A phenylalanine exposed on a strand marked this site on the anaerobic class I fumarate hydratase of bacteria. With a nearby leucine it formed a hydrophobic patch, bordered by polar side chains and the end of a helix. A minibinder of 71 residues was modelled against it. None of the designs was made or assayed, and their structures and binding effects are all predictions.

Target sequence: MKTVTLPMKKEDLAALEAGQEVLLSGPVYTARDRVHKIIFEEITRARRENRQPKLPFPLRGQTIYYCGPTPTPPGQIIGAAGPTTSSRMDPYTPILLEAGLQAVIGKGKRSPEVQAAFARFGAVYFITYGGCGALLASHVFRVEPIAFPELGPEAVWKLDILDFPARVGIDARGGKLRNL

Starting binder sequence: MKVTVDVGDLRVTFELLKNEIVARVFDKDGKVLYMIIFTRKLKRISLAVRNKDGTYKYVHFDAKKKEITVN

Predicted starting complex, target first:
Amino acid sequence: MKTVTLPMKKEDLAALEAGQEVLLSGPVYTARDRVHKIIFEEITRARRENRQPKLPFPLRGQTIYYCGPTPTPPGQIIGAAGPTTSSRMDPYTPILLEAGLQAVIGKGKRSPEVQAAFARFGAVYFITYGGCGALLASHVFRVEPIAFPELGPEAVWKLDILDFPARVGIDARGGKLRNL
Amino acid sequence: MKVTVDVGDLRVTFELLKNEIVARVFDKDGKVLYMIIFTRKLKRISLAVRNKDGTYKYVHFDAKKKEITVN
């Protein structure tokens, strides 16, 4: 397995190939449907107004994990932390990639338009295991609240992860995992 | 299974998983100083080590290749 540190250096990003099993270490931001819509609308509005978008966290060079962790049990730092279905974020994904988002972690297929967007903007789609939320949570060592606590499970958290298991679904050159 | 021990001002936890042992070392403020993952056959050892500025460095030991990487 290949170890990958987030945010990725340019050479490490370019070396990833669809189908590779990877272990991810570094910060990621959780975001689901509602947060993606908020970010999308802010970027769109900022472009119309010719200004910098006011985002809840930096996008450039960062990784989003499509995840809403369950409530944290006593004595633990995070609840179950499995991915949600990535295609729910398809409407928003091209604009976030264009804004510099380096990678996303999720599960499932992406639309042809989103697949093309990963290649166009040189970003990576990682897939991880949908049924293993407790195992995935064991690879998280720090949780920081970032934004939208009122959204509950859809709040933005910054997670610091170590050896988080994933596979390259779409690489930065448009290579795609078969059966994705 | 999770085991906790205090060593001075540090709290150390070990979590036994199917294929891994996860150790975390917390400072007196409850922040993680180190996280260590041992694969059960010790084929890989991985560390997250906290810098002064609150960011982390990552150290990976691959026992099969006899290689260490630091990022």

In the starting model, binder residues Val32, Met35, Ile37, Ala48, Tyr56 and Tyr58 covered the target's Phe141 and Leu162. The binder's Arg44, Ser46 and His60 surrounded target Asp163, while its Glu15, Glu20 and Arg24 made hydrogen bonds around target Ser138 and His139. Each candidate was built from, and compared with, the best design so far, here called the working design.

## Candidate 1: position 42

The change p.Leu42Phe replaced a binder loop leucine that had no lasting contact with the target. It was predicted to strengthen binding and was carried forward. Phe42 made no lasting contact either, and packing loosened between binder Leu17 and target Ser138 and between binder Tyr58 and target Thr5. The contacts did not explain the gain.

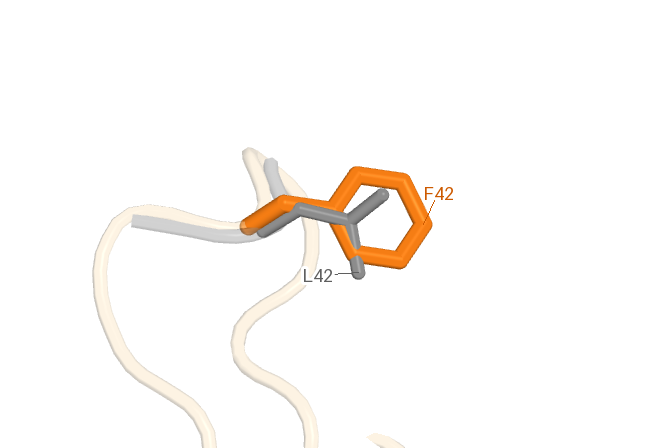
The p.Leu42Phe change, with the old side chain gray and the new one orange; target residues, otherwise blue, were too distant to draw. Each close-up shows one of several predicted models, with close polar atoms joined by dashes; the text follows the consensus of the predictions, so the two can differ.

## Candidate 2: position 46

Binder Ser46, on strand 5, rested against target Leu162 and hydrogen-bonded to Asp163. The change p.Ser46Lys was expected to reduce affinity sharply and was discarded. No reliable binding arrangement emerged. Although lysine complements aspartate in charge, it was probably too long for this space.

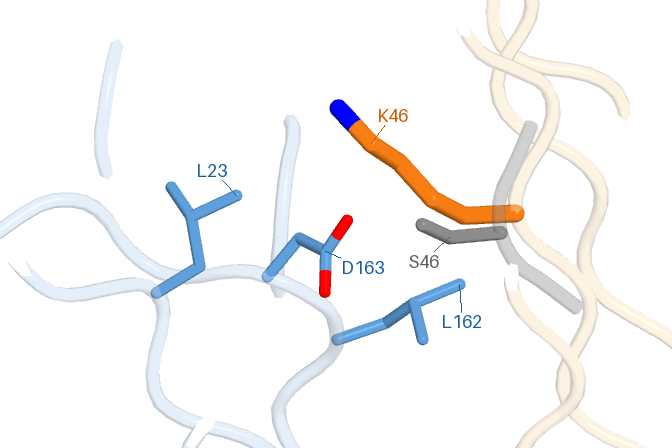
The p.Ser46Lys change beside target Leu23, Leu162 and Asp163.

## Candidate 3: position 39

On binder strand 4, p.Thr39Tyr replaced a threonine that did not consistently reach the target. This candidate was predicted to bind much more tightly and became the working design. Tyr39 lay against target Asp163 and hydrogen-bonded to it, while binder Arg44 lost its packing against target Leu23. The ring probably carried a hydroxyl across a gap that threonine could not span.

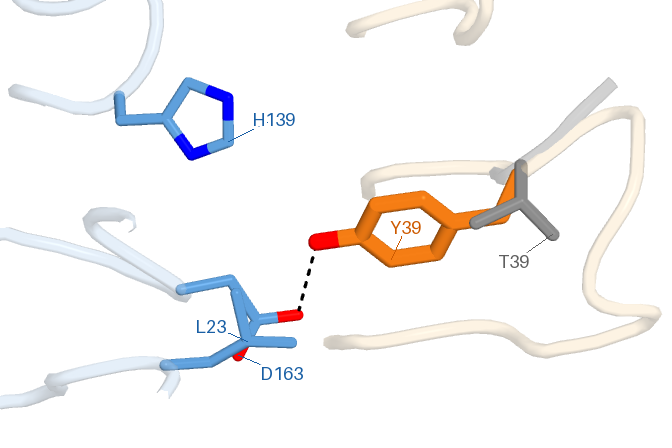
The p.Thr39Tyr change with target Leu23, His139 and Asp163.

## Candidate 4: position 58

The change p.Tyr58Trp enlarged a ring on binder strand 6 that lay over target Ser25, Gly26 and Phe141, with Thr5 at its edge. It was predicted to weaken binding greatly and was dropped. The variant could not be placed on the target with confidence, suggesting that the bulkier indole did not fit where tyrosine had.

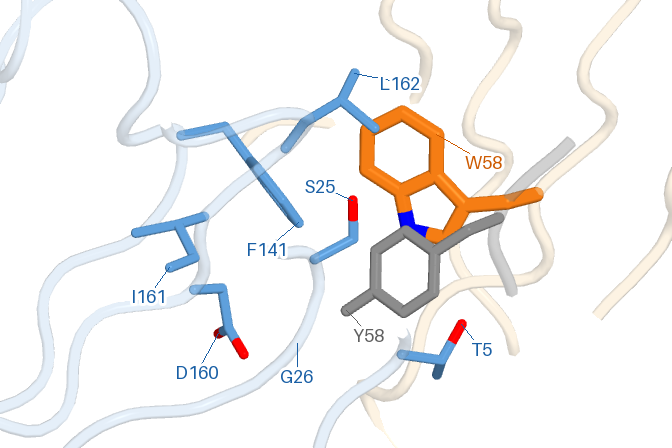
The p.Tyr58Trp variant overlaid on the earlier design's pose, with target Thr5, Ser25, Gly26, Phe141 and Leu162 among the residues shown.

## Candidate 5: positions 17 and 48

In p.Leu17Ala + p.Ala48Ile, the binder's strand 2 leucine had only grazed target Leu135 and Ser138, and its strand 5 alanine had sat against Phe141 and Leu162. Predicted affinity stayed about the same, and the pair was not kept. Ala17 still grazed Leu135, and Ile48 met the same partners as alanine. Binder Phe26 gained contact with target Ile77, and binder Arg44 with target Thr3 and Leu23, but binder Glu15 lost its hydrogen bond to Ser138. Gains and losses may have cancelled.

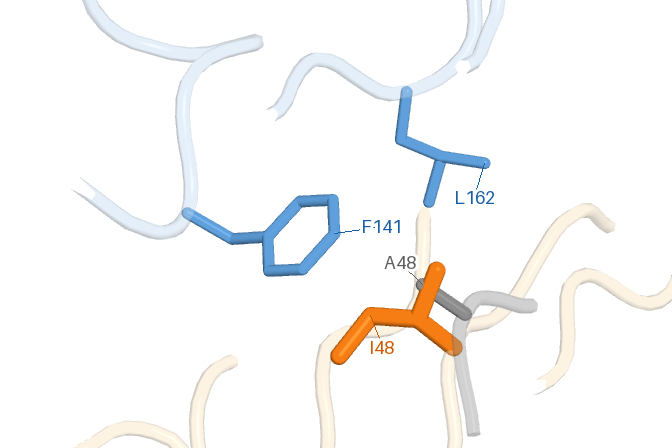
The p.Ala48Ile change beside target Phe141 and Leu162.

## Candidate 6: position 24

Binder Arg24, on strand 3, hydrogen-bonded to the target backbone at Ser138 and Val140. With p.Arg24Lys, binding was predicted to be essentially unchanged, so arginine stayed. Lys24 kept the Ser138 bond and traded the Val140 bond for packing against Phe141. Binder Phe26 reached target Ile77, while binder Lys31 approached the like-charged target Arg142. Either long, basic side chain apparently suited this stretch of backbone.

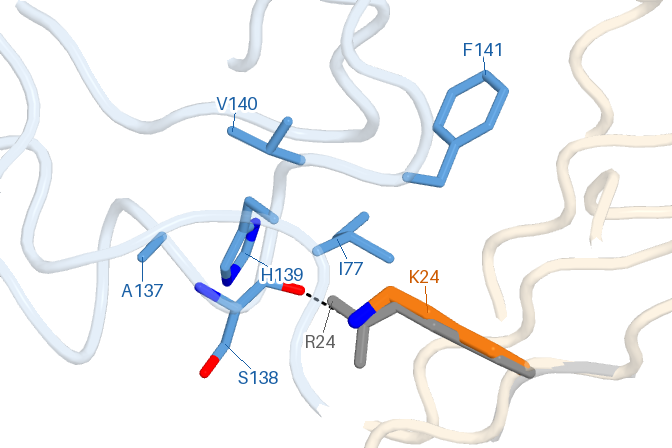
The p.Arg24Lys change with target Ile77 and Ala137 through Phe141.

## Candidate 7: position 35

The change p.Met35Glu put a charge on binder strand 4, where methionine had nestled against target His139, Phe141 and Leu162. The candidate was predicted to bind far more weakly and was set aside. Glu35 still met Phe141 and Leu162 but lost His139, and the binder's Glu15 bond to Ser138 disappeared. Burying a carboxylate against hydrophobic residues probably cost more than new peripheral contacts with target Ile77 and Arg142 repaid.

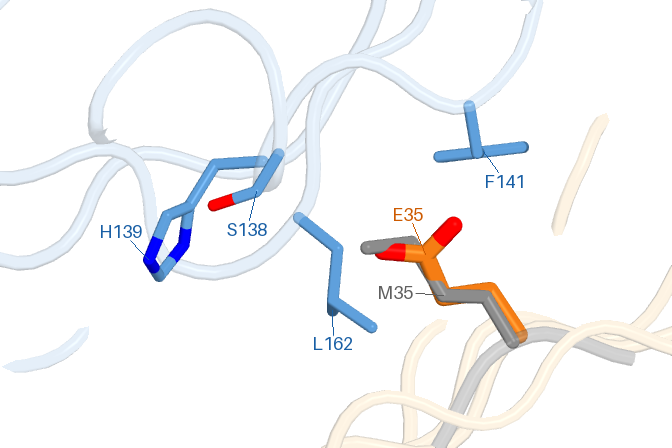
The p.Met35Glu change with target Ser138, His139, Phe141 and Leu162.

## Candidate 8: positions 15 and 56

Binder Glu15, on strand 2, hydrogen-bonded to target Ser138, and binder Tyr56, on strand 6, leaned on target Phe141. The pair p.Glu15Arg + p.Tyr56Met was expected to reduce affinity and was not adopted. Arg15 only brushed target Gln76 and Ser138. Met56 stayed on Phe141, but binder Tyr58 lost contact with that ring, while binder Arg24 and Phe26 gained contacts elsewhere. Poorer coverage of Phe141 may have contributed, although neither change was tried alone.

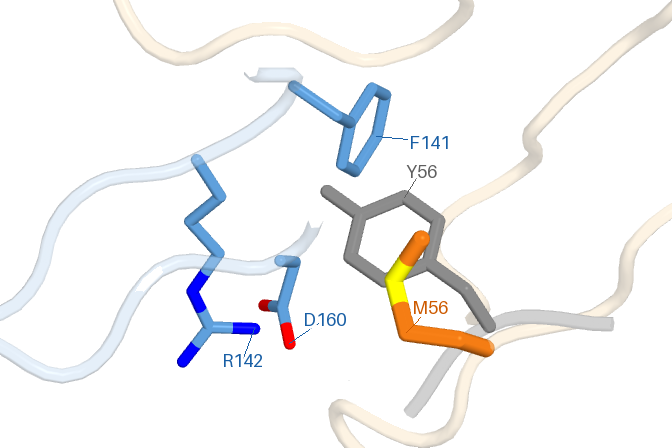
The p.Tyr56Met change beside target Phe141, Arg142 and Asp160.

## Candidate 9: position 22

On binder strand 3, p.Val22Ala shortened a valine that just reached target Ser138. It had little effect on predicted binding and was not retained. Ala22 made the same glancing contact, so this position probably contributed little. Elsewhere, binder Tyr56 gained packing against target Arg142, and binder Ala48 lost it against Leu162.

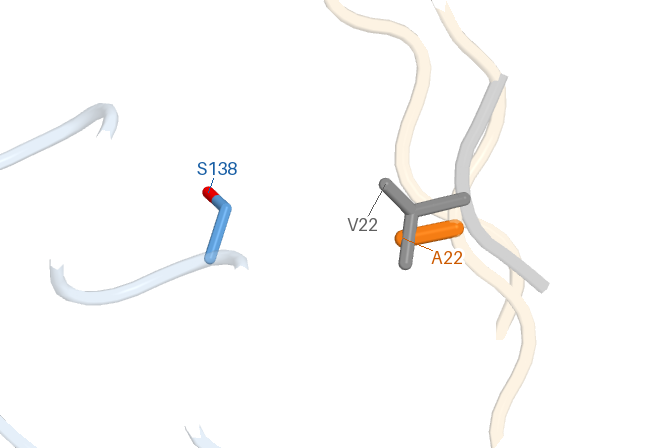
The p.Val22Ala change near target Ser138.

## Candidate 10: positions 39 and 60

The pair p.Tyr39His + p.His60Lys altered binder residues that both hydrogen-bonded to target Asp163; His60, on strand 6, also touched target Thr3. It was predicted to weaken binding, and the working design stood. His39 preserved the tyrosine's contacts, while Lys60 left Thr3, formed a salt bridge with Asp163 and hydrogen-bonded to target Ser25. Packing also appeared at target Met1 and Ile77. These seemingly favorable contacts did not explain the loss, which could not be assigned to either change.

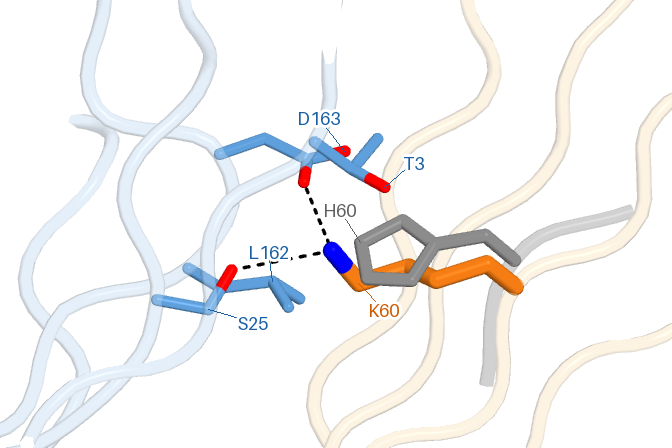
The p.His60Lys change with target Thr3, Ser25, Leu162 and Asp163.

## Candidate 11: position 46

The change p.Ser46Lys recurred, now with Tyr39 in the binder, again replacing the serine that met target Leu162 and Asp163. Once more the candidate was predicted to bind far more weakly and was rejected. Its placement was again uncertain, consistent with too little room for lysine.

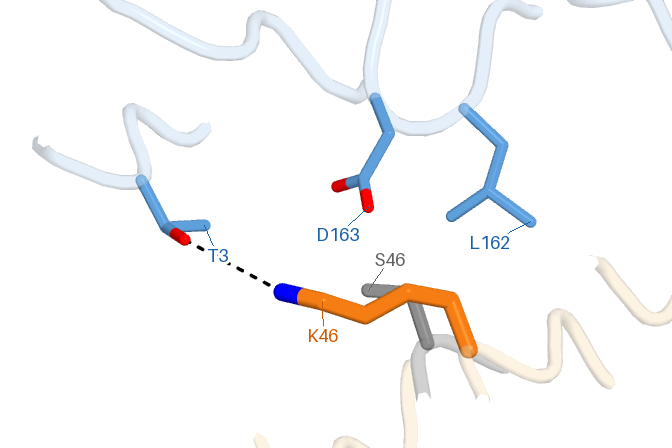
The p.Ser46Lys change beside target Thr3, Leu162 and Asp163.

## Candidate 12: position 44

Binder Arg44, on strand 5, formed a salt bridge with target Asp163. The change p.Arg44Tyr was expected to reduce affinity and was left behind. Tyr44 merely skimmed target Thr3 and Asp163, so the lost charge pairing was the likely cause.

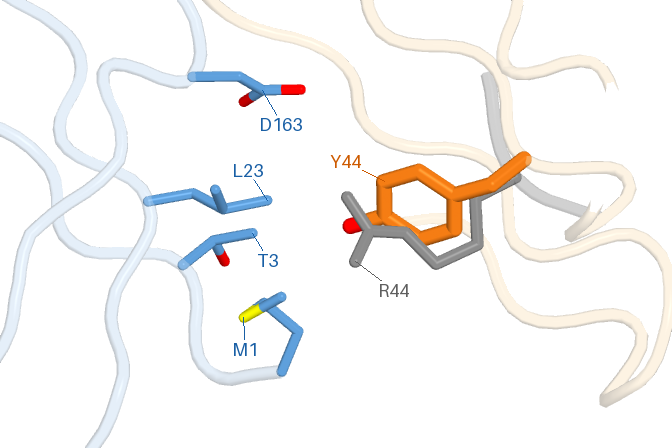
The p.Arg44Tyr change with target Met1, Thr3, Leu23 and Asp163.

## Candidate 13: positions 35 and 39

The pair p.Met35Thr + p.Tyr39Phe shortened the binder side chain covering target His139, Phe141 and Leu162 and removed a hydroxyl bonded to Asp163. It was predicted to weaken binding severely and was discarded. Thr35 no longer reached His139. Phe39 lay against target Leu23, His139 and Asp163 without a hydrogen bond, and among other shifts binder Glu15 lost its bond to Ser138. Both reduced packing at position 35 and the missing hydroxyl plausibly mattered, but their shares could not be separated.

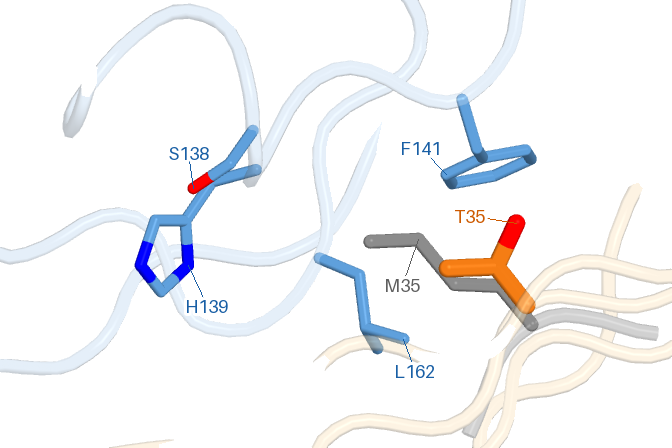
The p.Met35Thr change with target Ser138, His139, Phe141 and Leu162.

## Candidate 14: position 15

The change p.Glu15Pro replaced the binder glutamate bonded to target Ser138. It was expected to reduce affinity greatly and was not kept. No dependable complex was modelled. The Ser138 bond had vanished in candidate 5 without a net penalty, so the likelier cause was distortion of strand 2 by proline, which constrains the backbone and lacks an amide hydrogen.

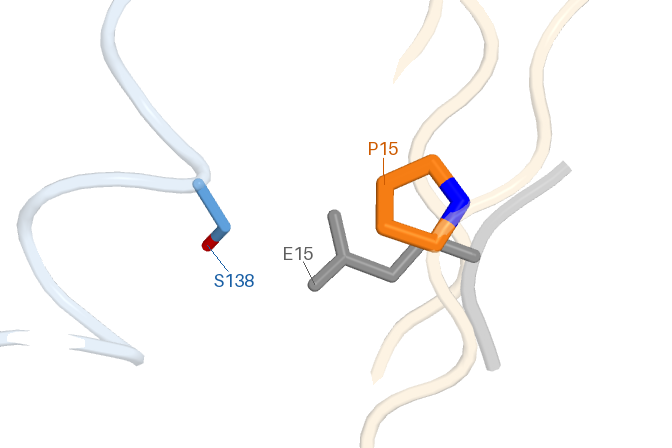
The p.Glu15Pro change near target Ser138.

## Candidate 15: position 48

With p.Ala48Asn, a polar amide replaced the binder methyl group facing target Phe141 and Leu162. The candidate was predicted to bind about as tightly as the working design, which kept its alanine. Asn48 touched only Phe141, but binder Tyr58 picked up Leu162, and binder Val32 and Met35 reached target Ile77 and Val140, respectively. Together with candidate 5, this suggested a tolerant position.

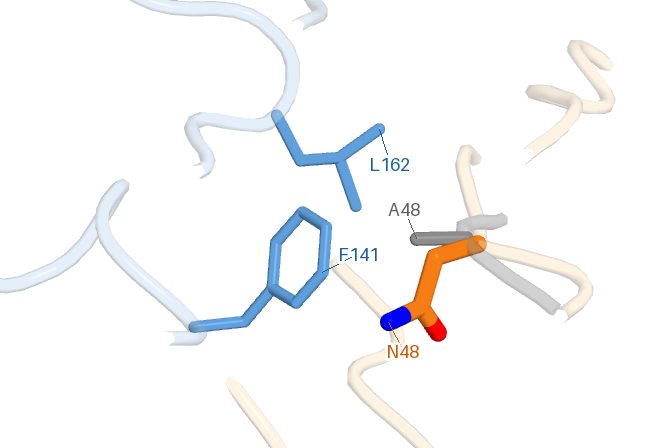
The p.Ala48Asn change beside target Phe141 and Leu162.

## Candidate 16: position 35

The change p.Met35Ile put a branched hydrophobic residue where the binder's methionine met target His139, Phe141 and Leu162. It was predicted to weaken binding, though less than glutamate had, and was dropped. Ile35 held Phe141 and Leu162, and the binder gained contacts with target Ile77 and Arg142. Like glutamate and threonine, however, isoleucine missed His139. Methionine's long, flexible, nonpolar chain therefore seemed best able to span the patch.

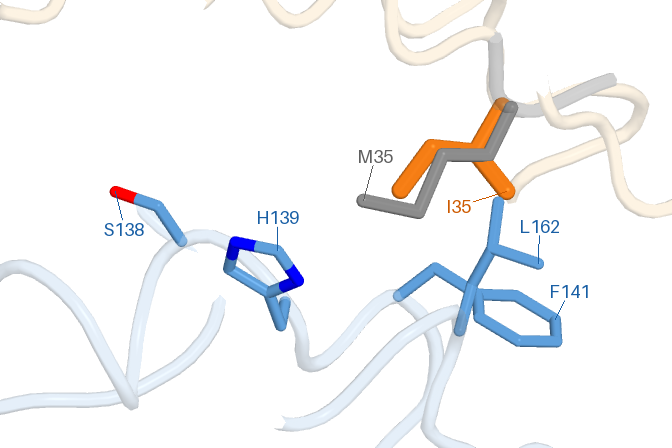
The p.Met35Ile change with target Ser138, His139, Phe141 and Leu162.

## Candidate 17: positions 45 and 47

On binder strand 5, p.Ile45Val + p.Leu47Met replaced an isoleucine with no persistent target contact and a leucine that grazed target Leu162. The pair was expected to enhance affinity and was carried forward. Val45 and Met47 engaged the target no more than their predecessors, and binder Ala48 lost its packing against Leu162. The contacts left the gain unexplained; either change might have adjusted packing within the binder.

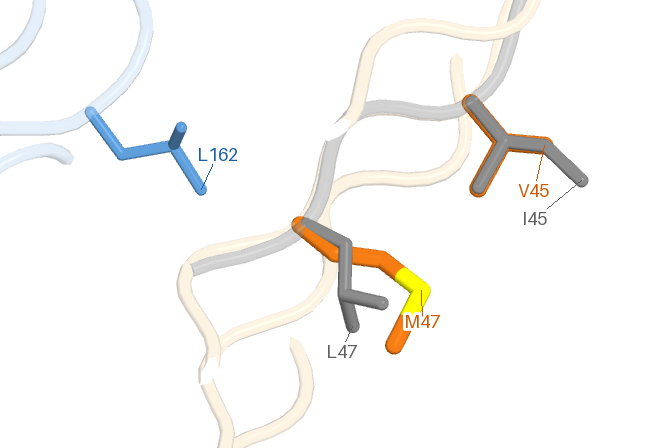
The p.Ile45Val + p.Leu47Met changes near target Leu162.

## The resulting design

The best design overall was candidate 17, carrying p.Thr39Tyr + p.Leu42Phe + p.Ile45Val + p.Leu47Met. It was predicted to bind much more tightly than the starting binder. Its confidently modelled interface also included a backbone hydrogen bond from binder Gly54 to target Arg142.

Final binder sequence: MKVTVDVGDLRVTFELLKNEIVARVFDKDGKVLYMIIFYRKFKRVSMAVRNKDGTYKYVHFDAKKKEITVN

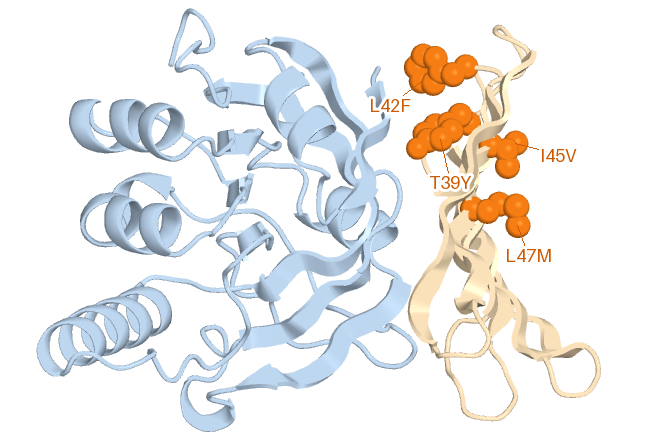
The final complex, with the target pale blue, the binder pale orange and side chains that differ from the start as orange spheres.

The predictions favored a binder that covered target Phe141 and Leu162 with closely fitted, largely nonpolar side chains: methionine at position 35, long enough to reach His139, and tyrosine rather than tryptophan at 58, with Tyr56 alongside. Around target Asp163 they favored a hydrogen-bonding tyrosine at 39, a positive arginine at 44 and a small serine at 46, with His60 completing the group. Arginine or lysine served at binder position 24, and positions 22 and 48 tolerated the changes tried. Phe42 and the Val45 and Met47 pair were also favored, for reasons the contacts did not reveal. The predictions argued against a charged or shorter residue at 35, lysine at 46, giving up the salt bridge at 44, and proline within the strand at 15.